Engineer: The target is the bacterial UPF0102 protein DFR74_101721: MGDARRVADKQALGAYGEELAARYLVAAGMEIVARNWRCRYGELDLIARTSDTTAFVEVKTRTGFGFGTPAEAVTFAKQQRIRRLALLWLAEQDGPWRRIRFDVVSVLIIRGRQPEVRHLEAVF

The starting nanobody, numbered sequentially along its chain, is: QWQLVESGGGLVQAGGSLRLSCTASGFISEFAMNGWYRQTAGNEREWVAFITSDGITRYADSVKGRFTISRDNAKNTVYLQMNSLKPEDTAVYYCATQDVSYGGPVSWGQGTPVTVSS

The two are predicted to dock like this:
């Protein structure tokens, strides 16, 4: 029961963080073309686009001020998975292909405070 | 920047076959997508097929079962084997490369014309 509640709370927090990230990207002038896009190899959080660029966006939601590992870090293994997933998504798109970018959006949610959203372009 | 050199286009009768080749002048990483597009006069380029560096292939519905894309990593060459050709396959065929490990524009060949006579 406690473990199930913790997992549900984390999933809800992640979903809220993704919604905040999507709103941030739209406010910055990007179009969201897919959310939680899935195939047999995994899932891409957000895919956003401008007239000349497609950004594959990993959303990192956190609830504390950490001083250790940067919250924006994406492991090498995750980077490789995201690259493979991006290839598969691109294969389904009509041409011509746009430039490609891999971004992180970091969402910090602290009770009693406005959420903080940081968009880190082309981090890997 | 890669340079892409296409060959193998030409005139062929309906029901015939052609093999297109596209050779890249630079290193193609494990995150490259190599593909073929085609274009008829007055229309936008149409996706035909792609292959990833690890061998995943996809085909447009209009060519599935008739066309086969493949690659030879030692020669940096991608092939499009076109069988059972139809007059509606007539187009300029373009090779394209996108390497997602590296931001930048898509690289395009100059195009190779294919004409399928009835």
């Amino acid at each position: 029961m406690g473990d199930a509640r913790r997992v549900a709370d984390k999933q809800a927090l992640g979903a809220y963080g993704e919604e905040l990230a999507a709103r941030y990207l739209v406010a910055a002038g990007m179009e969201i073309v897919a959310r939680n896009w899935r195939c047999r190899y995994g899932e891409l959080d957000l895919i956003a686009r401008t007239s000349d660029t497609t950004a594959f966006v990993e959303v990192k939601t956190r609830t504390g001020f950490g001083f250790g590992t940067p919250a924006e870090a994406v492991t090498f293994a995750k980077q490789q998975r995201i690259r493979r997933l991006a290839l598969l998504w691109l294969a389904e798109q009509d041409g011509p292909w746009r430039r490609i970018r891999f971004d992180v959006v970091s969402v910090l949610i602290i009770r009693g405070r406005q959420p903080e959203v940081r968009h880190l372009e082309a981090v890997f | 920047q890669w340079q892409l050199v296409e060959s193998g286009g030409g005139l062929v009768q309906a029901g015939g076959s052609l093999r297109l080749s596209c050779t890249a002048s630079g290193f193609i990483s494990e995150f490259a997508m190599n593909g073929w597009y085609r274009q008829t006069a007055g229309n936008e380029r149409e996706w035909v097929a792609f292959i990833t560096s690890d061998g995943i292939t996809r085909y447009a519905d209009s060519v599935k079962g008739r066309f086969t894309i493949s690659r030879d990593n030692a020669k940096n060459t991608v092939y499009l084997q076109m069988n059972s050709l139809k007059p509606e396959d007539t187009a300029v065929y373009y090779c394209a490369t996108q390497d997602v490990s590296y931001g930048g524009p898509v690289s395009w060949g100059q195009g190779t014309p294919v004409t399928v006579s009835s």

Analyst: Every structure here, and every gain, loss or unchanged result, is computed rather than measured.

Engineer: What happens with F50->Y in the binder's CDR2 and V100->K in CDR3?

Analyst: Predicted binding is far weaker. Originally, binder F50 rests against target A91, and V100 against target L87 and I100. The variant has no reliable placement. Putting a lysine charge among those nonpolar side chains is a plausible cause, but neither substitution is tested alone.

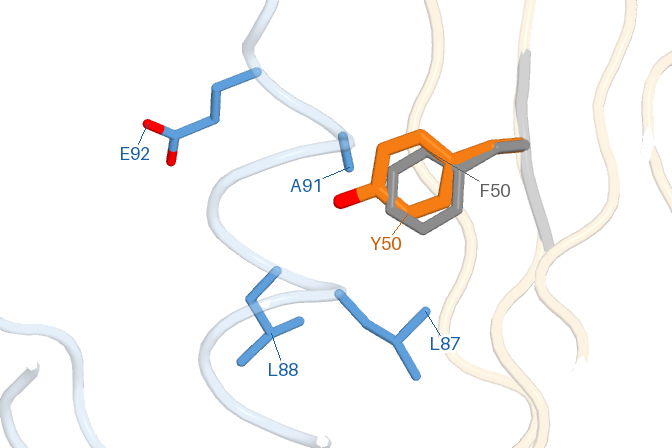
F50->Y is overlaid on the earlier pose near target L87, L88, A91 and E92, with the old side chain gray, the new one orange and target residues blue. These views use one predicted model apiece and draw its polar contacts as dashes; a bond that most other predictions lack is treated as absent in the text.

Engineer: And V100->L on the starting design?

Analyst: It outperforms the start by a wide margin in silico and becomes the incumbent. Leucine keeps valine's contacts, adds target A86, L90 and F102, and hydrogen-bonds through its backbone to target R83. Its extra carbon probably fills this hydrophobic pocket between helix and strand more completely. Elsewhere, binder R58 gains a salt bridge to target D94, G104 a backbone hydrogen bond with target I100, and P105 a contact with target R99.

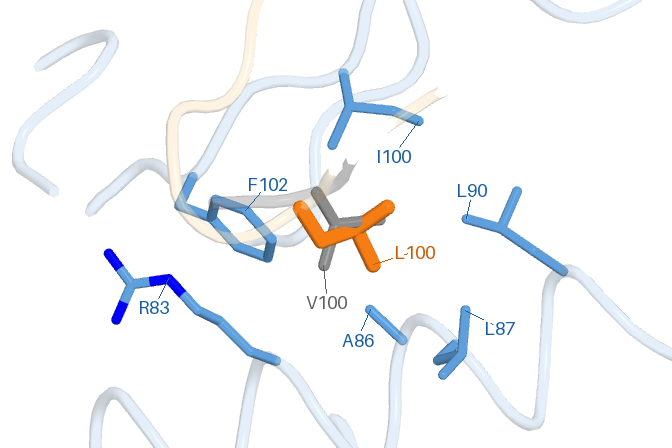
V100->L is shown with target R83, A86, L87, L90, I100 and F102.

Engineer: With L100 in place, what does P105->N in CDR3 do?

Analyst: It is predicted to be tolerated, with no real change, so the incumbent stays. Asparagine gives up proline's contact with target R99, and binder Y37 stops packing against target W97. Neither contact seems essential here.

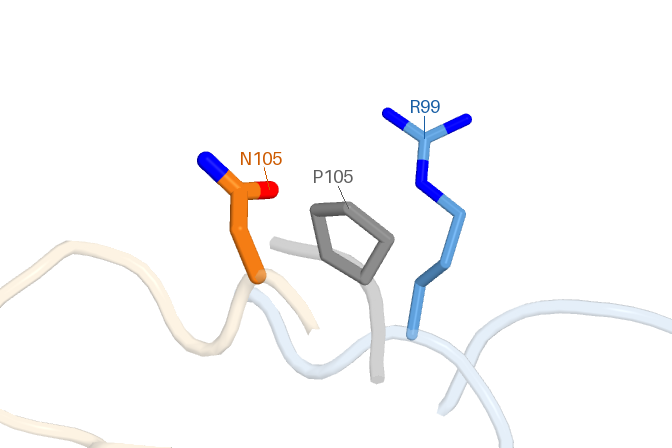
P105->N appears beside target R99.

Engineer: How about R58->K in CDR2 with L100->E?

Analyst: That variant is much less likely to bind, by the model. In the incumbent, R58 pairs with target D94 and L100 fills the pocket; the variant finds no dependable pose. Lysine preserves the positive charge, whereas glutamate would be costly to bury, making it the likelier culprit, though that is an inference.

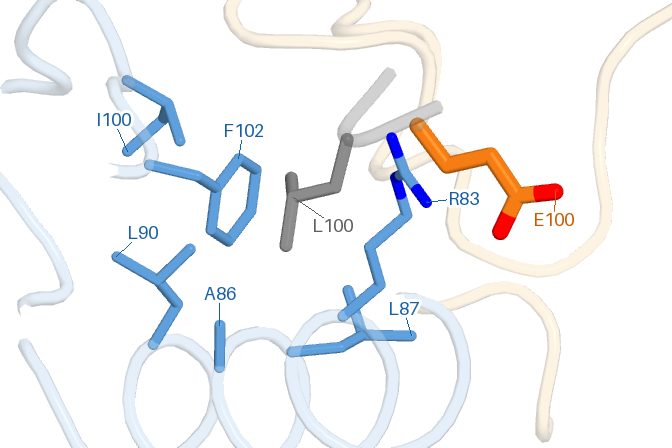
L100->E is laid onto the earlier pose among target A86, L87, L90, I100 and F102.

Engineer: What about F31->L, T52->D and T97->D, one in each CDR?

Analyst: Together they greatly underperform in silico. Binder F31 lies against target Q80, R83 and R84, T52 meets target L87, and T97 only grazes target W97. The new contacts cannot be assigned. Carboxylates beside nonpolar surfaces may be unfavorable, as may losing the aromatic ring.

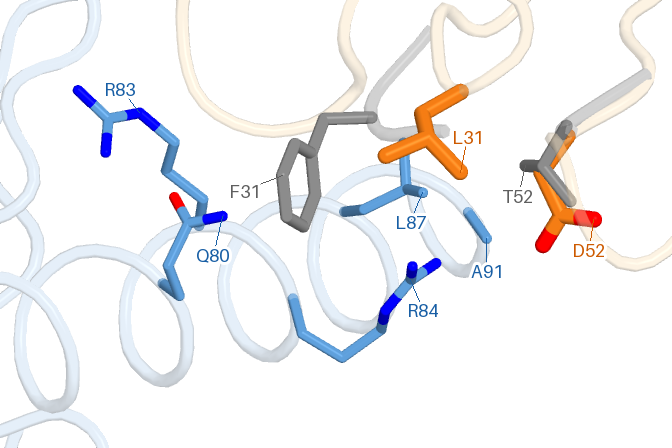
F31->L and T52->D are superimposed on the earlier pose near target Q80, R83, R84 and L87.

Engineer: Suppose F31->L comes with R58->Y and L100->F instead?

Analyst: Predicted binding is again far weaker than the incumbent's, with no trustworthy pose. Tyrosine cannot make arginine's salt bridge to target D94, and a rigid phenyl ring may fit the pocket less well than leucine. Any of the three substitutions could contribute.

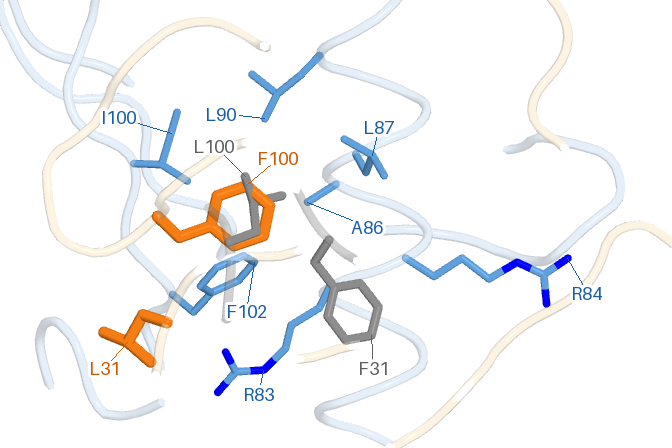
L100->F and F31->L are drawn with target R83, R84, L87, L90 and F102.

Engineer: What comes of N34->M in CDR1 and Q98->L in CDR3?

Analyst: The pair is predicted to be advantageous, and both enter the incumbent. Binder position 34 only brushes target W97, before and after. L98 keeps glutamine's packing against target W97 and I100 but loses its hydrogen bond to the backbone of target R98. Binder W47, T52 and R58 gain contacts with target P96, A91 and Q93 respectively, while binder Y37 loses its packing against target W97. The more hydrophobic pair may shift how the binder sits, but neither can take sole credit.

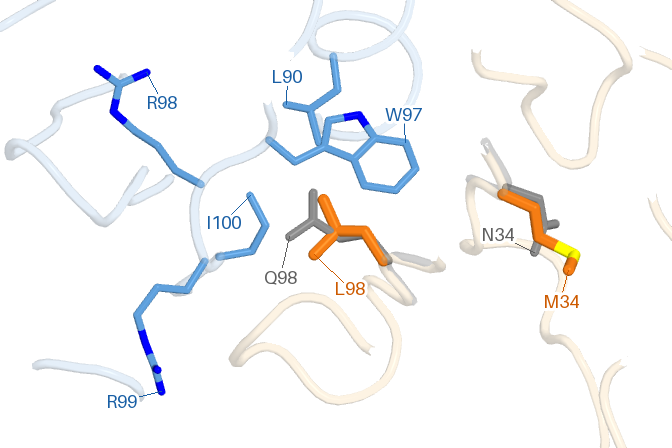
Q98->L and N34->M are shown near target L90, W97, R98 and I100.

Engineer: On that design, how do I56->Y in CDR2, A96->W in CDR3 and L100->W fare?

Analyst: They are predicted to be severely damaging. Binder I56 touches target A91, A96 sits at the edge of target W97, and L100 occupies the pocket. All become much bulkier, so crowding is plausible, though there is no reliable pose to show it.

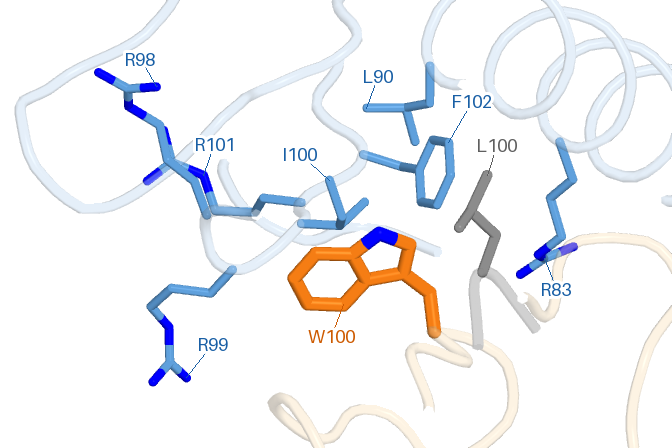
L100->W is overlaid on the earlier pose with target R83, L90, I100 and F102.

Engineer: And M33->K in CDR1, with I56->T and CDR3's V106->I?

Analyst: By the model, binding becomes far less likely. Binder M33 nestles against target L87, L90 and W97, with V106 also against that tryptophan and I56 against target A91. The variant's placement is uncertain. Lysine may suit this nonpolar patch poorly in the present setting, but its effect cannot be separated from the others.

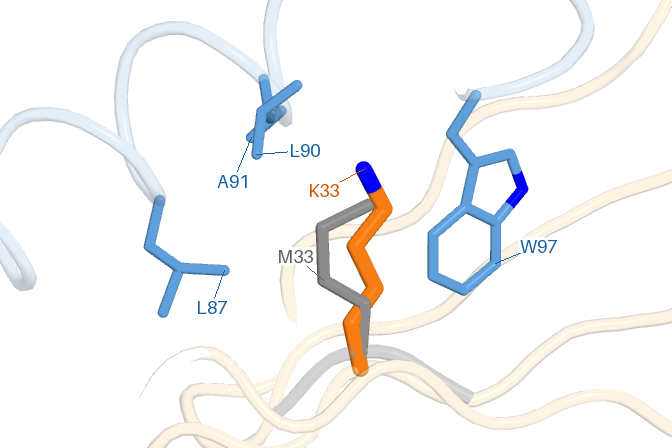
M33->K appears with target L87, L90, A91 and W97.

Engineer: What does M33->R do by itself?

Analyst: It underperforms heavily in silico, so methionine stays. No convincing arrangement replaces the packing against target L87, L90 and W97. The loss belongs to this substitution alone, suggesting that the incumbent's surroundings accommodate a charged group here poorly.

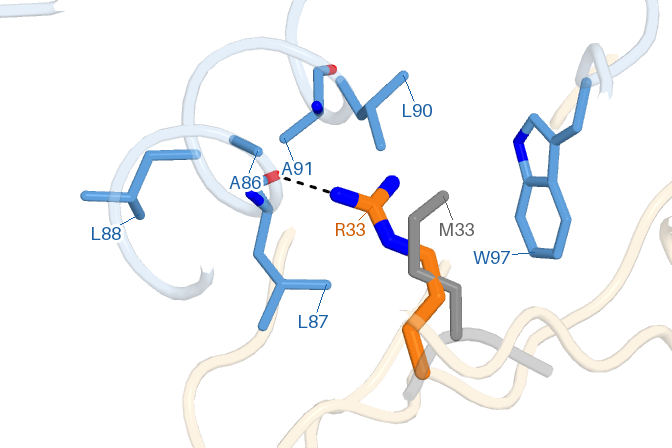
M33->R is drawn among target L87, L90, A91 and W97.

Engineer: How about P105->E alone?

Analyst: Predicted binding is about the same, and the incumbent is kept. Glutamate preserves the contact with target R99 and adds a salt bridge to it. The attraction may be offset by the cost of displacing water or losing proline's rigidity.

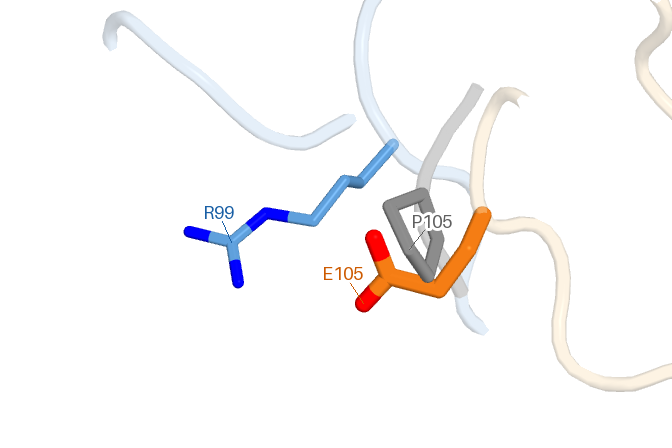
P105->E is shown next to target R99.

Engineer: And R58->I together with P105->Q?

Analyst: That combination is predicted to be very damaging and has no dependable pose. Binder R58 runs along target E92 and Q93 and pairs with D94, an acidic stretch poorly matched to isoleucine. Since position 105, beside target R99, tolerates asparagine and glutamate, suspicion falls mainly on R58->I.

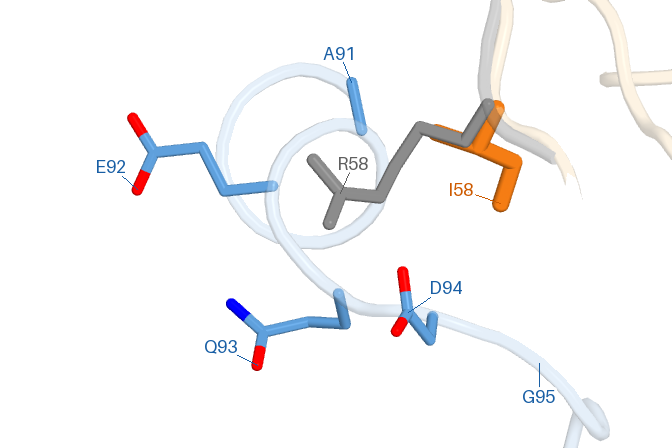
R58->I is laid onto the earlier pose beside target E92, Q93 and D94.

Engineer: What follows from M33->D with G104->E in CDR3?

Analyst: Far weaker predicted binding follows, with the placement unresolved. Aspartate would put a short, charged side chain where methionine meets target L87, L90 and W97. Binder G104 bonds backbone to backbone with target I100, and adding a side chain could obstruct that close approach. Either might explain the loss.

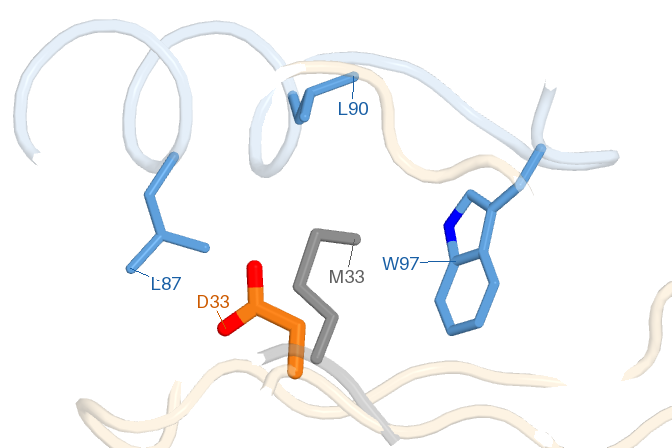
M33->D is superimposed on the earlier pose near target L87, L90 and W97.

Engineer: What about F50->W, I56->F and L100->W?

Analyst: The variant underperforms the incumbent by a long way in silico. Binder F50 and I56 both lean on target A91, F50 also meets target W97, and L100 sits in the pocket. Larger rings may overfill these spaces, although no pose is reliable enough to locate a clash.

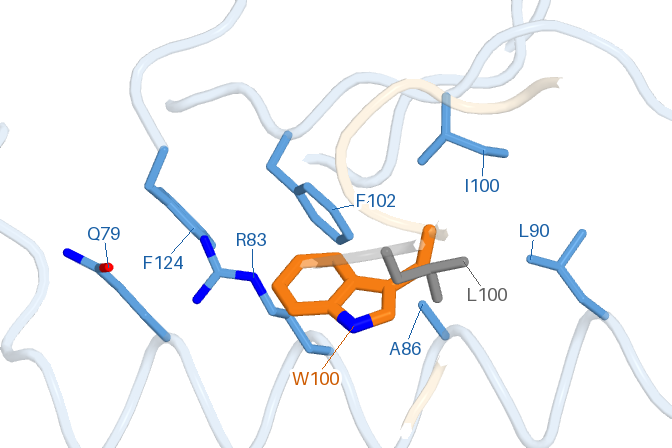
L100->W is placed on the earlier pose among target R83, A86, L90, I100 and F102.

Engineer: And F50->D on its own?

Analyst: It is about as likely to bind, by the model, so F50 is retained. Aspartate loses the contact with target A91 but still touches target W97 and adds a hydrogen bond to it. Binder Y37 regains that tryptophan, and R58 reaches target A91 and the backbone of G95, while some neighboring contacts drop away. These exchanges seem to balance, so a ring is not required here.

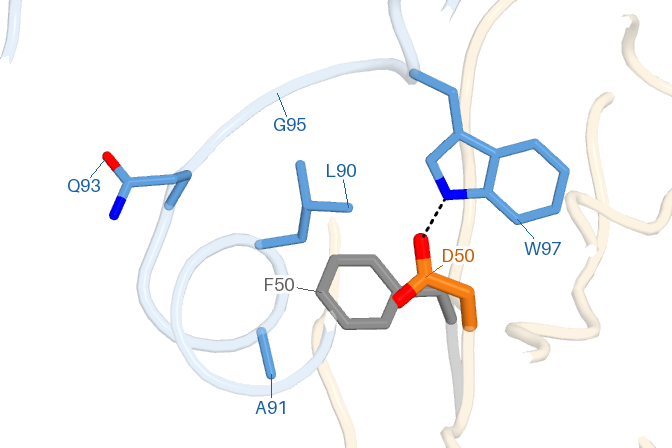
F50->D is shown with target A91, G95 and W97.

Engineer: How does the combination of M33->R, L98->Q and P105->E do?

Analyst: Predicted binding is stronger, and all three carry into the new incumbent. Binder R33 lies against target L90 and W97, without methionine's contact to L87. Q98 loses target I100 but restores the hydrogen bond to target R98's backbone, and E105 forms a salt bridge with target R99. Alone, M33->R is very damaging in the model and P105->E neutral, so context matters. Perhaps polar glutamine accommodates arginine better than leucine does, but the contacts do not establish that.

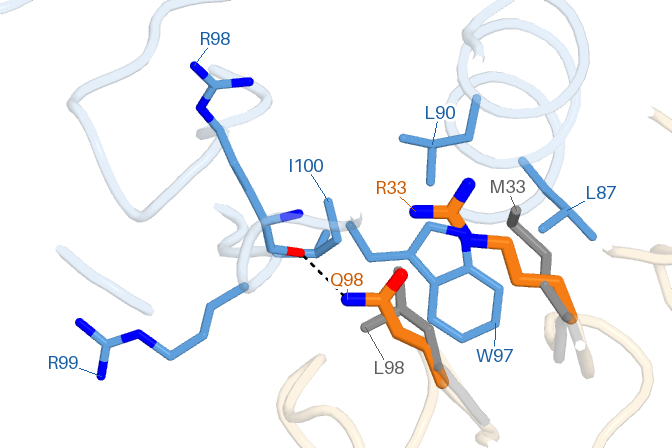
M33->R and L98->Q appear with target L87, L90, W97, R98 and I100.

Engineer: From there, what about D54->L in CDR2, R58->T and L100->Q?

Analyst: They make binding much less likely, by the model. L54 settles against target L87 and L88, where aspartate only skims L88. However, T58 trades arginine's contacts, including the bridge to target D94, for a hydrogen bond to target A91's backbone. Q100 bonds to target R83 and still touches F102, but loses A86, L87, L90 and I100. The lost pocket packing and charge pairing probably outweigh the gains.

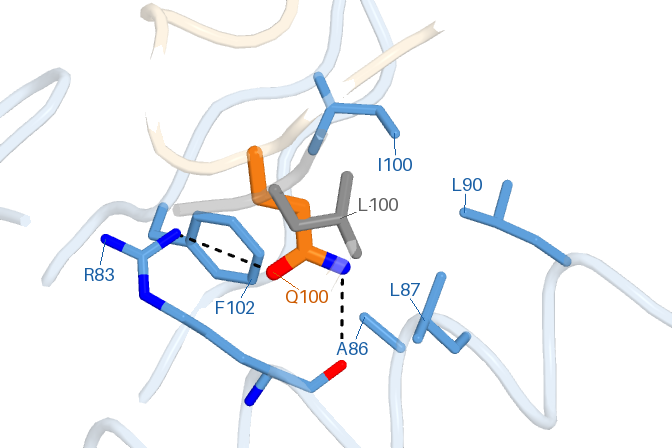
L100->Q is drawn with target R83, A86, L87, L90, I100 and F102.

Engineer: And D54->G with Q98->N?

Analyst: That pair underperforms in silico and is not kept. Glycine loses a marginal contact with target L88. N98 still meets target W97 but lacks the hydrogen bond to target R98's backbone, plausibly because it is shorter than glutamine. L98 does without that bond too, but offers nonpolar packing instead. Added flexibility from glycine could also contribute.

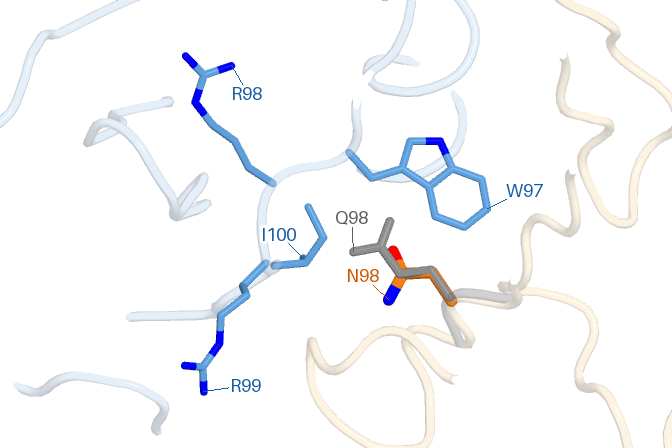
Q98->N is shown near target W97, R98, R99 and I100.

Engineer: Which design ranks highest overall?

Analyst: The one carrying M33->R, N34->M, V100->L and P105->E, with position 98 back at glutamine. Its predicted binding is far stronger than the start's, and its interface is confidently modelled: QWQLVESGGGLVQAGGSLRLSCTASGFISEFARMGWYRQTAGNEREWVAFITSDGITRYADSVKGRFTISRDNAKNTVYLQMNSLKPEDTAVYYCATQDLSYGGEVSWGQGTPVTVSS

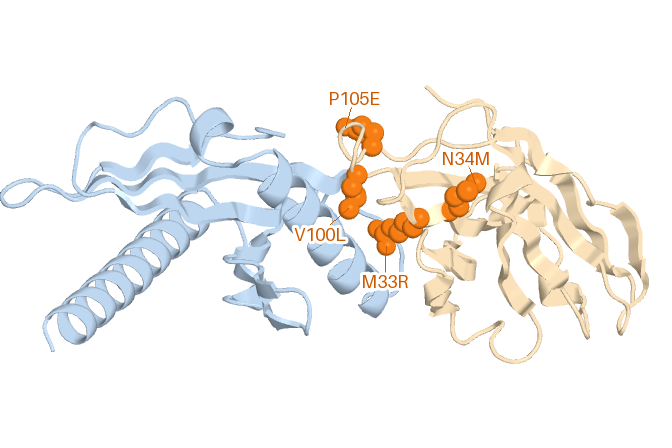
The whole final complex shows the target in pale blue and the binder in pale orange, with side chains that differ from the start as orange spheres.

Engineer: So what does this target want from a binder?

Analyst: The predictions most clearly favor leucine at binder position 100, filling the pocket of target A86, L87, L90, I100 and F102. They also favor covering target W97, here with binder R33, Y37, F50, A96, Q98 and V106. Around that core, the preferred design keeps R58 against target D94, G104 against target I100's backbone, and F31 along the target helix, though none of these is changed in isolation.

Binder position 50 accepts phenylalanine or aspartate, and 105 accepts proline, asparagine or glutamate. Position 33 suits methionine, with arginine favored only alongside Q98 and E105. The predictions argue against charged, polar or aromatic side chains at 100 and against replacing R58, with the caution that every such variant carries other substitutions too.